A histidine on a surface loop marks the binding site on this target, a DUF1330 domain-containing protein from Alphaproteobacteria. Around it lie glycines, serines, small hydrophobic residues and a few charged side chains. The binder is a 94-residue minibinder.

Target sequence: MIVRYGIYEGSVAAENQAQFDRNMGDEVVPMLARMPGVLEVRLLRGIGVGALAPRYHQMIELSFADDAGLLMAMNSAERRDIGRVQAPSLDLFSGHTPHANFSVTRRLRGANVK

Starting binder: MDKKRLRKLIKKAKKKLKKELRKIVFENKGNPDKVYELINKATDRFQRKYKDKVKKIYTDPEDYMYAKQKMDEALYLFGEEYKKRLANSPDFFS

All structures here are computed, and every effect on binding is a judgement drawn from a predicted interface, not a measurement.

The binder meets the target with its second and third helices. In the starting model, these lie across the target's Ala51 to Arg55 loop, its Glu9 to Ser11 segment, and a stretch running from Leu90 and Asp91 at the end of a helix to His96 in the following loop. Each trial makes one mutation in the best design so far and is compared with that design.

## Trial 1: Asp72Tyr

Does Asp72Tyr loosen the binder's hold on the target? Yes, the predicted hold is far weaker, and the starting design stays.

Asp72, on the third helix, rests against the target's Gly95. Tyrosine lies on the target's Phe93 and Ser94 instead, while the binder's Lys68 and Tyr76 lose hydrogen bonds to the target's backbone. The long ring may be hard to fit here without disturbing its neighbours.

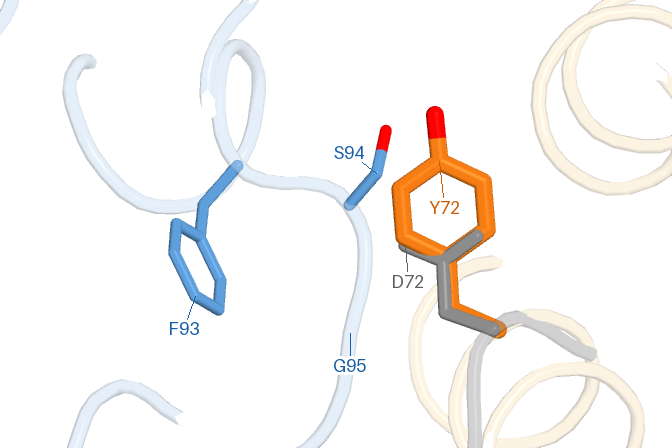
Asp72Tyr beside the target's Phe93, Ser94 and Gly95, with the old side chain in gray, the new one in orange and target residues in blue. The close-ups each come from a single predicted structure, whose polar contacts are dashed; only those that persist from model to model count as bonds in the text.

## Trial 2: Gln47Lys

How would you rate Gln47Lys: helpful, harmful or neutral? It is predicted to hurt, and is dropped.

Gln47, on the second helix, sits against the target's Ser94. Lysine keeps that contact and adds a hydrogen bond to the serine's backbone, but it also brings a positive charge near the target's Arg55. Repulsion probably outweighs the new bond.

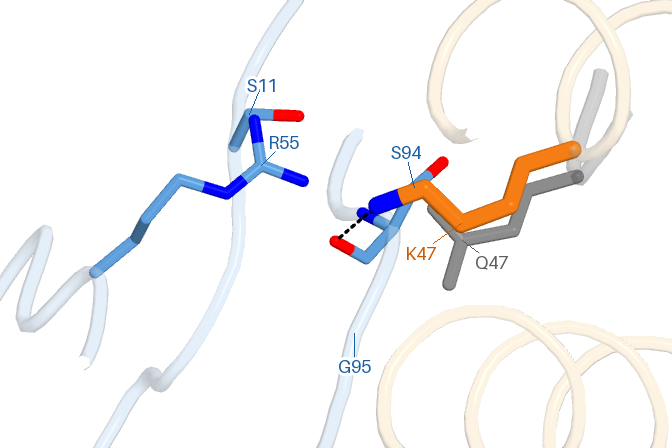
Gln47Lys with the target's Ser11, Arg55, Ser94 and Gly95.

## Trial 3: Lys68Trp

Can you tell whether Lys68Trp improves or worsens binding? It worsens predicted binding greatly, so the lysine stays.

From the third helix, Lys68 reaches across the target's Asp91 and hydrogen bonds to the backbone of its Leu90 and Phe93. Backbone carbonyls at the end of a helix are natural partners for a lysine's amino group. With tryptophan the complex cannot be modelled confidently, so its contacts are unknown, though a bulky ring seems a poor substitute.

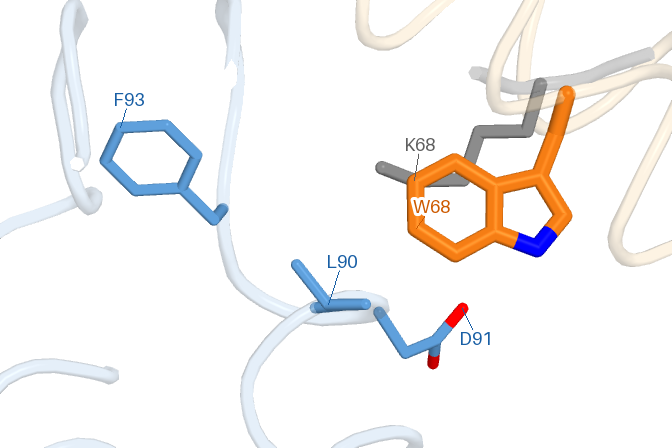
Lys68Trp with the target's Leu90, Asp91 and Phe93.

## Trial 4: Tyr76Arg

What would you expect Tyr76Arg to do to binding strength? It is predicted to weaken it sharply, and is set aside.

Tyr76, on the third helix, lies among the target's Glu9, Gly10, Arg55, Gly95 and His96, hydrogen bonding to Glu9 and the backbone of Arg55. Arginine forms a salt bridge with Glu9 and still touches His96, but gives up the rest. The binder's Glu73 also loses its hydrogen bond to that histidine. A charge pair apparently cannot replace a ring that fits so broadly.

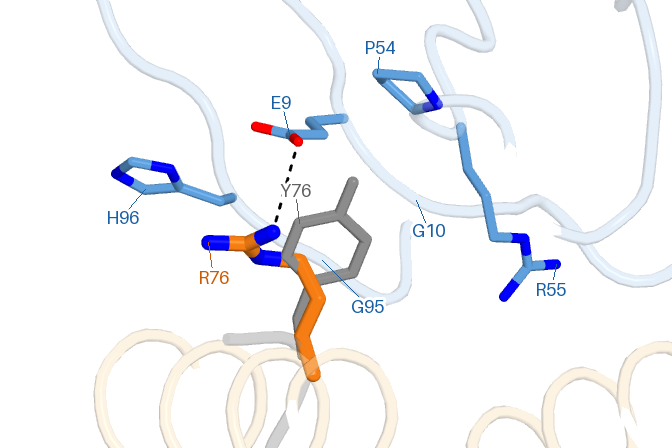
Tyr76Arg with the target's Glu9, Gly10, Pro54, Arg55, Gly95 and His96.

## Trial 5: Glu73Lys

Does Glu73Lys reduce the binder's grip? No, the modelled grip becomes firmer, and this is now the best design so far.

Glu73, on the third helix, touches the target's His96 and hydrogen bonds to it. Lysine keeps only the packing, while the binder's Met65 gains a contact with the target's Ala87. These changes do not clearly explain the gain, though a positive charge may be more welcome in the general vicinity of the target's Glu9.

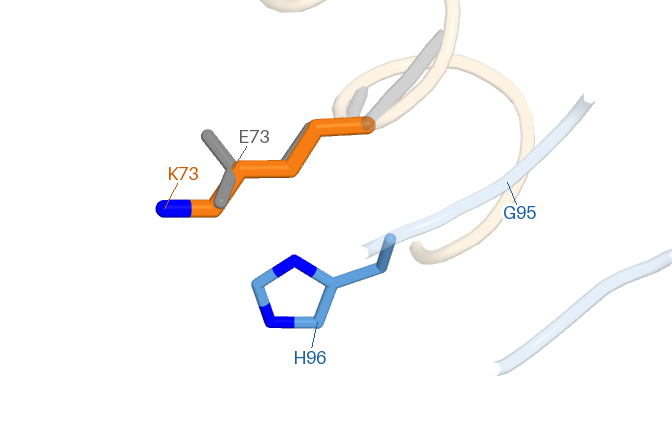
Glu73Lys with the target's Gly95 and His96.

## Trial 6: Glu80Arg

Does Glu80Arg help, hurt or make no difference? It helps in the prediction, and is carried forward alongside Lys73.

Glu80, one helical turn beyond the binder's Tyr76, leans on the target's Arg55. Arginine instead forms a salt bridge with the target's Glu9 and rests on its Pro54. The binder's Lys83 picks up the target's Leu52, although Met65 loses its new contact. The likely benefit is that Glu9 gains an oppositely charged partner while the tyrosine stays in place.

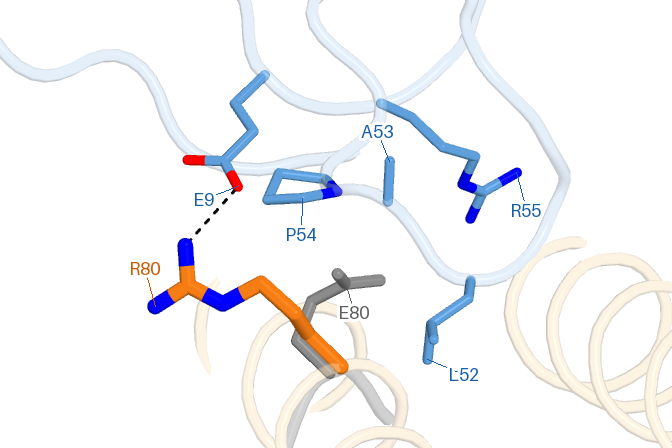
Glu80Arg with the target's Glu9, Leu52, Ala53, Pro54 and Arg55.

## Trial 7: Gln47Met

Is binding better or worse with Gln47Met? It is computed to be better, so Met47 joins Lys73 and Arg80 in the best design so far.

Where glutamine touches the target's Ser94, methionine covers both Ser94 and Gly95. The binder's Asp72 gains a hydrogen bond to the backbone of Gly95 as Lys73 loses one, and Tyr76 no longer packs against the target's Arg55. A nonpolar side chain plausibly suits this loop, covering it without the charge that lysine brought.

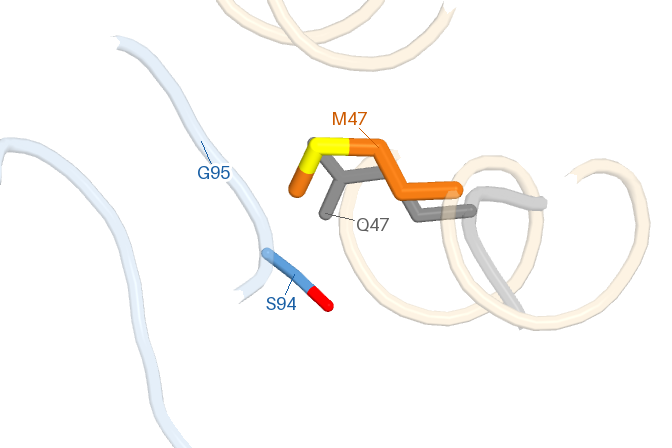
Gln47Met with the target's Ser94 and Gly95.

## Trial 8: Lys68Tyr

What, if anything, should Lys68Tyr do to binding? It is expected to weaken it, and is not kept.

Tyrosine still hydrogen bonds to the backbone of the target's Leu90, but loses lysine's bond to Phe93 and its packing on Asp91. The binder's Met65 also slips off Asp91. An uncharged hydroxyl on a rigid ring seems able to do only part of the lysine's job.

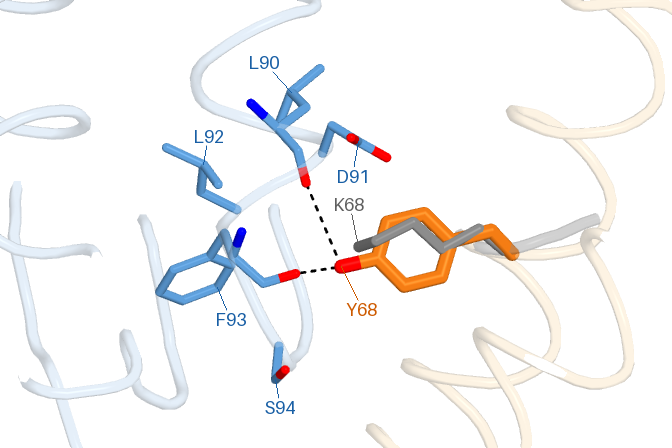
Lys68Tyr with the target's Leu90, Asp91, Leu92, Phe93 and Ser94.

## Trial 9: Gln69Arg

Does Gln69Arg weaken the hold on the target? No, the predicted hold is about the same, and the glutamine stays.

Gln69, on the third helix, only grazes the target's Leu90 and Thr97. The longer arginine settles on Leu90 and hydrogen bonds to Thr97. These added contacts bring no clear gain, perhaps because they lie at the rim, where water competes for polar groups.

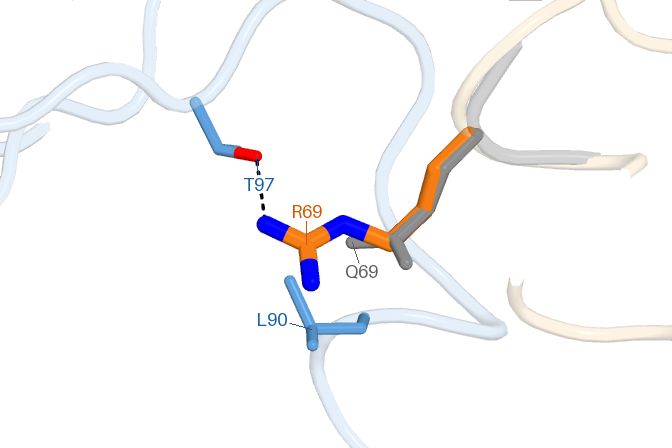
Gln69Arg with the target's Leu90 and Thr97.

## Trial 10: Arg80Lys

Would you call Arg80Lys helpful, harmful or neutral? It is neutral in the model, so Arg80 is retained.

Lysine preserves both the salt bridge with the target's Glu9 and the contact with its Pro54, though the binder's Lys83 loses a hydrogen bond to the backbone of the target's Leu52. What seems to matter here is a positive charge on a long side chain.

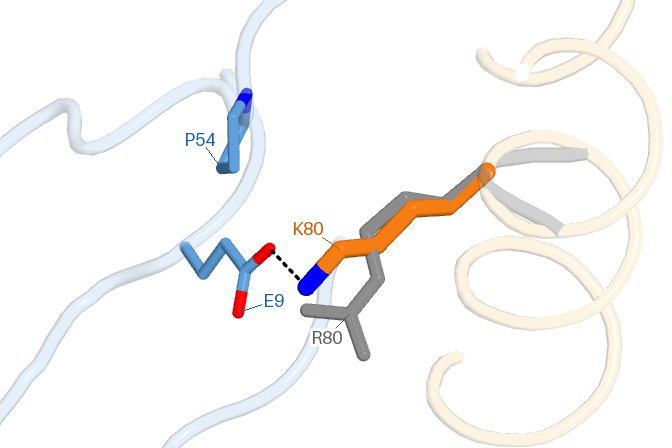
Arg80Lys with the target's Glu9 and Pro54.

## Trial 11: Asn40Asp

Does Asn40Asp improve or worsen binding? Neither, according to the prediction, and it is not carried forward.

Asn40, on the second helix, hydrogen bonds to the backbone of the target's Ala51 and lies against its Arg55. Aspartate trades that bond for a salt bridge with Arg55. Meanwhile the binder's Tyr76 gains contact with the target's His96, and Lys83 lets go of the target's Leu52. Gains and losses may simply cancel.

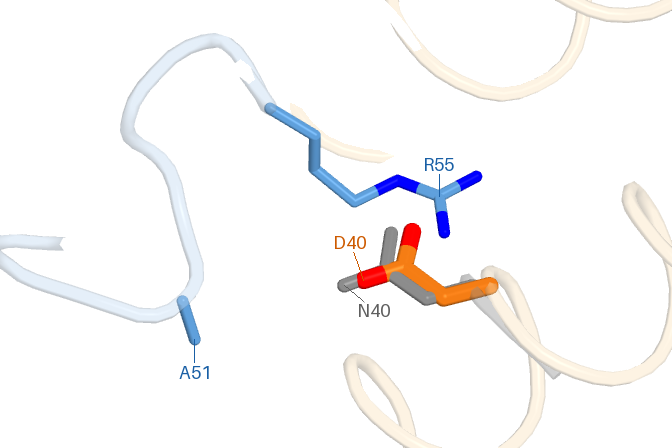
Asn40Asp with the target's Ala51 and Arg55.

## Trial 12: Lys68Asp

What effect would you expect from Lys68Asp? Predicted binding weakens, and the mutation is dropped.

The short aspartate hardly reaches the target's Leu90 and Phe93, and cannot donate hydrogen bonds to their carbonyls. The binder rearranges nearby: Lys51 swaps its salt bridge with the target's Asp91 for a bond to the backbone of Phe93, Lys55 takes over the salt bridge, and Met65 loses contact with Asp91. Together with the tryptophan and tyrosine results, this suggests that the position needs lysine's combination of reach, flexibility and positive charge.

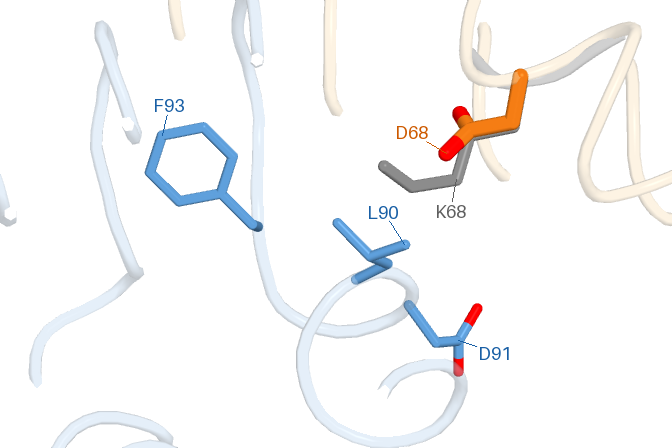
Lys68Asp with the target's Leu90, Asp91 and Phe93.

## Trial 13: Asp72His

Does Asp72His cost the binder any of its hold? No, the computed hold is essentially unchanged, and Asp72 remains.

By now the aspartate touches the target's Ser94 and Gly95 and hydrogen bonds to the glycine's backbone. Histidine keeps only the Ser94 contact, while the binder's Gln69 gains a hydrogen bond to the target's Thr97. The acid therefore looks dispensable. Histidine may fit where the larger tyrosine did not, although the two are tested in different designs.

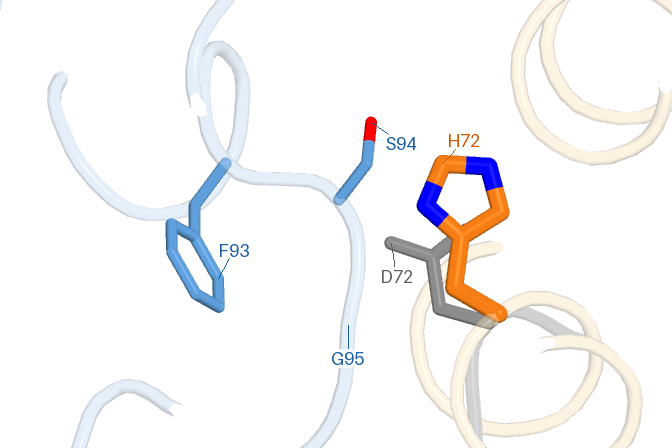
Asp72His with the target's Phe93, Ser94 and Gly95.

## Trial 14: Glu37Trp

How does Glu37Trp rate: a help, a hindrance or neither? It is predicted to be neutral, and is left out.

Glu37, on the second helix, just brushes the target's Ala51, and tryptophan does no more. A large hydrophobic side chain presumably offers little when it has almost no target surface to cover.

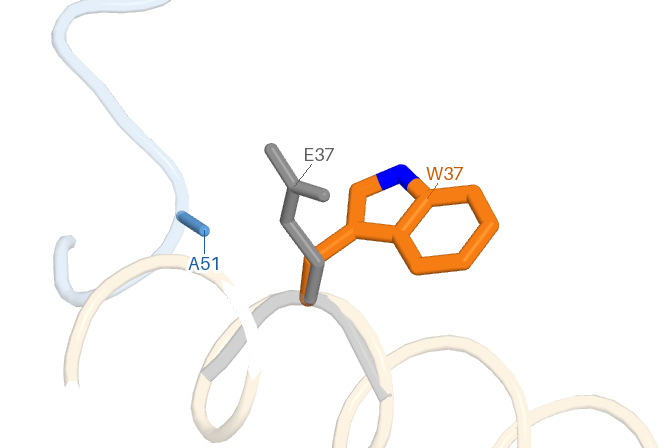
Glu37Trp with the target's Ala51.

## Trial 15: Tyr36Phe

Can you tell whether Tyr36Phe makes binding better or worse? Neither; it looks neutral in the model, and the tyrosine is kept.

Tyr36, on the second helix, lies against the target's Ala51 and Leu52. Phenylalanine does the same, which suggests that the ring supplies the contact and the hydroxyl adds little.

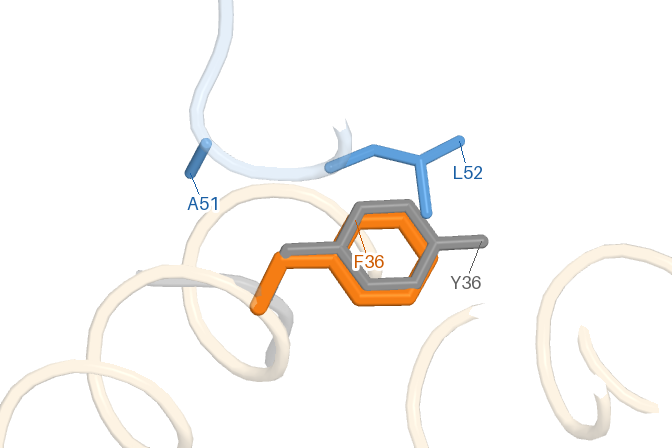
Tyr36Phe with the target's Ala51 and Leu52.

## Trial 16: Tyr36Trp

What is Tyr36Trp likely to do to binding strength? Probably nothing, by the prediction, so the design is unchanged.

Like tyrosine, tryptophan covers the target's Ala51 and Leu52, and it finds no new partner. This small hydrophobic patch appears to accept any of the three aromatic side chains without rewarding extra size.

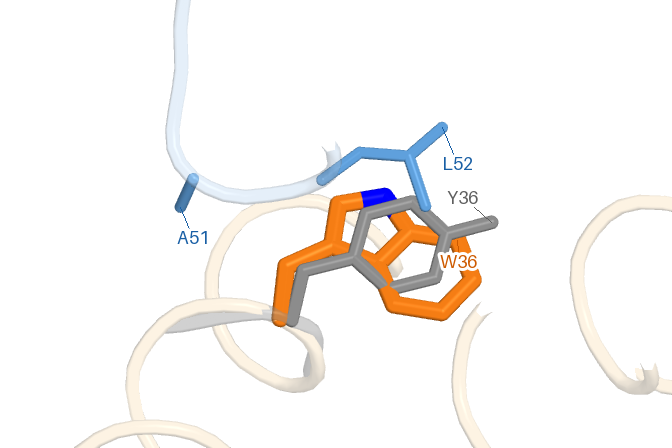
Tyr36Trp with the target's Ala51 and Leu52.

## Trial 17: Met47Phe

Does Met47Phe slacken the binder's grip? No, the predicted grip is much the same, and Met47 stays.

Phenylalanine keeps methionine's contact with the target's Ser94 but not with Gly95. The binder's Asp72 shifts its hydrogen bond from Gly95 to Ser94, Lys68 and Lys73 gain bonds to the target's backbone, and Leu77 leaves the target's His96. Nonpolar character seems to matter more at position 47 than exact shape or contact with Gly95.

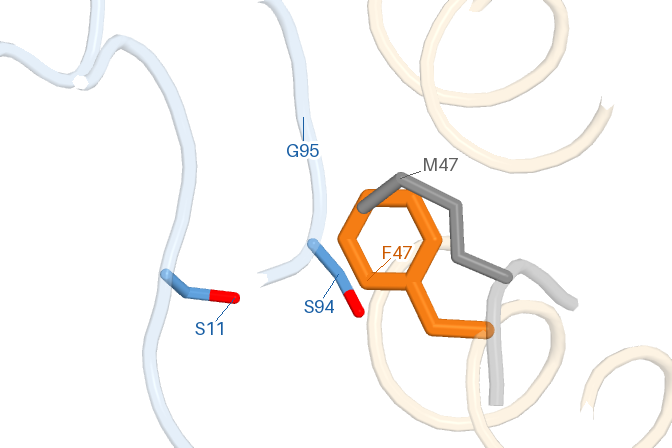
Met47Phe with the target's Ser11, Ser94 and Gly95.

## The resulting design

The best design overall is Gln47Met + Glu73Lys + Glu80Arg. It is predicted to bind far better than the starting design, and its interface is modelled with confidence.

Final binder: MDKKRLRKLIKKAKKKLKKELRKIVFENKGNPDKVYELINKATDRFMRKYKDKVKKIYTDPEDYMYAKQKMDKALYLFGREYKKRLANSPDFFS

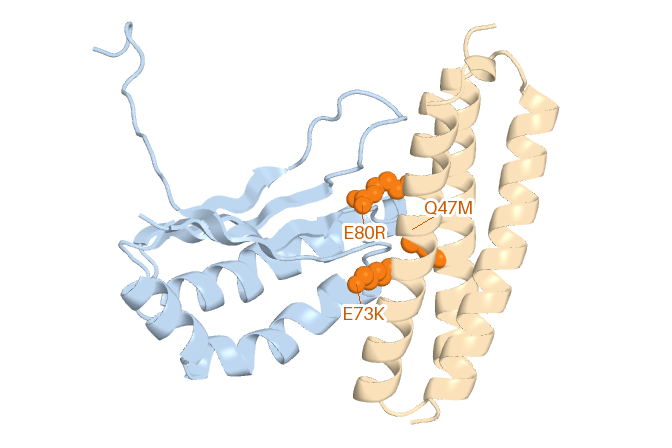
The whole final complex, with the target in pale blue, the binder in pale orange and the side chains that differ from the start as orange spheres.

## What this target wants

The predictions favor keeping two anchors on the binder's third helix. Tyr76 fits against the target's Glu9, Gly10 and Gly95, with hydrogen bonds to Glu9 and the backbone of Arg55. Lys68 reaches the backbone of the target's Leu90 and Phe93. Every replacement tried at either position weakens predicted binding.

Around these anchors, the predictions favor arginine or lysine at binder position 80 to pair with the target's Glu9, lysine over glutamate at 73 beside the target's His96, and methionine or phenylalanine at 47 against the target's Ser94. Any of the tested aromatics serves at position 36, and the substitutions tried at 37, 40 and 69 make little difference. The binder's Asp44 pairs with the target's Ser11 and Arg55, and its Lys51 and Tyr64 engage the target's Asp91, but their importance is untested.

The predictions argue against lysine at binder position 47, close to the target's Arg55, and against tyrosine at 72, aromatic or acidic residues at 68, and giving up the ring at 76 for a salt bridge. A new contact is worth little here if it costs the fit that is already in place.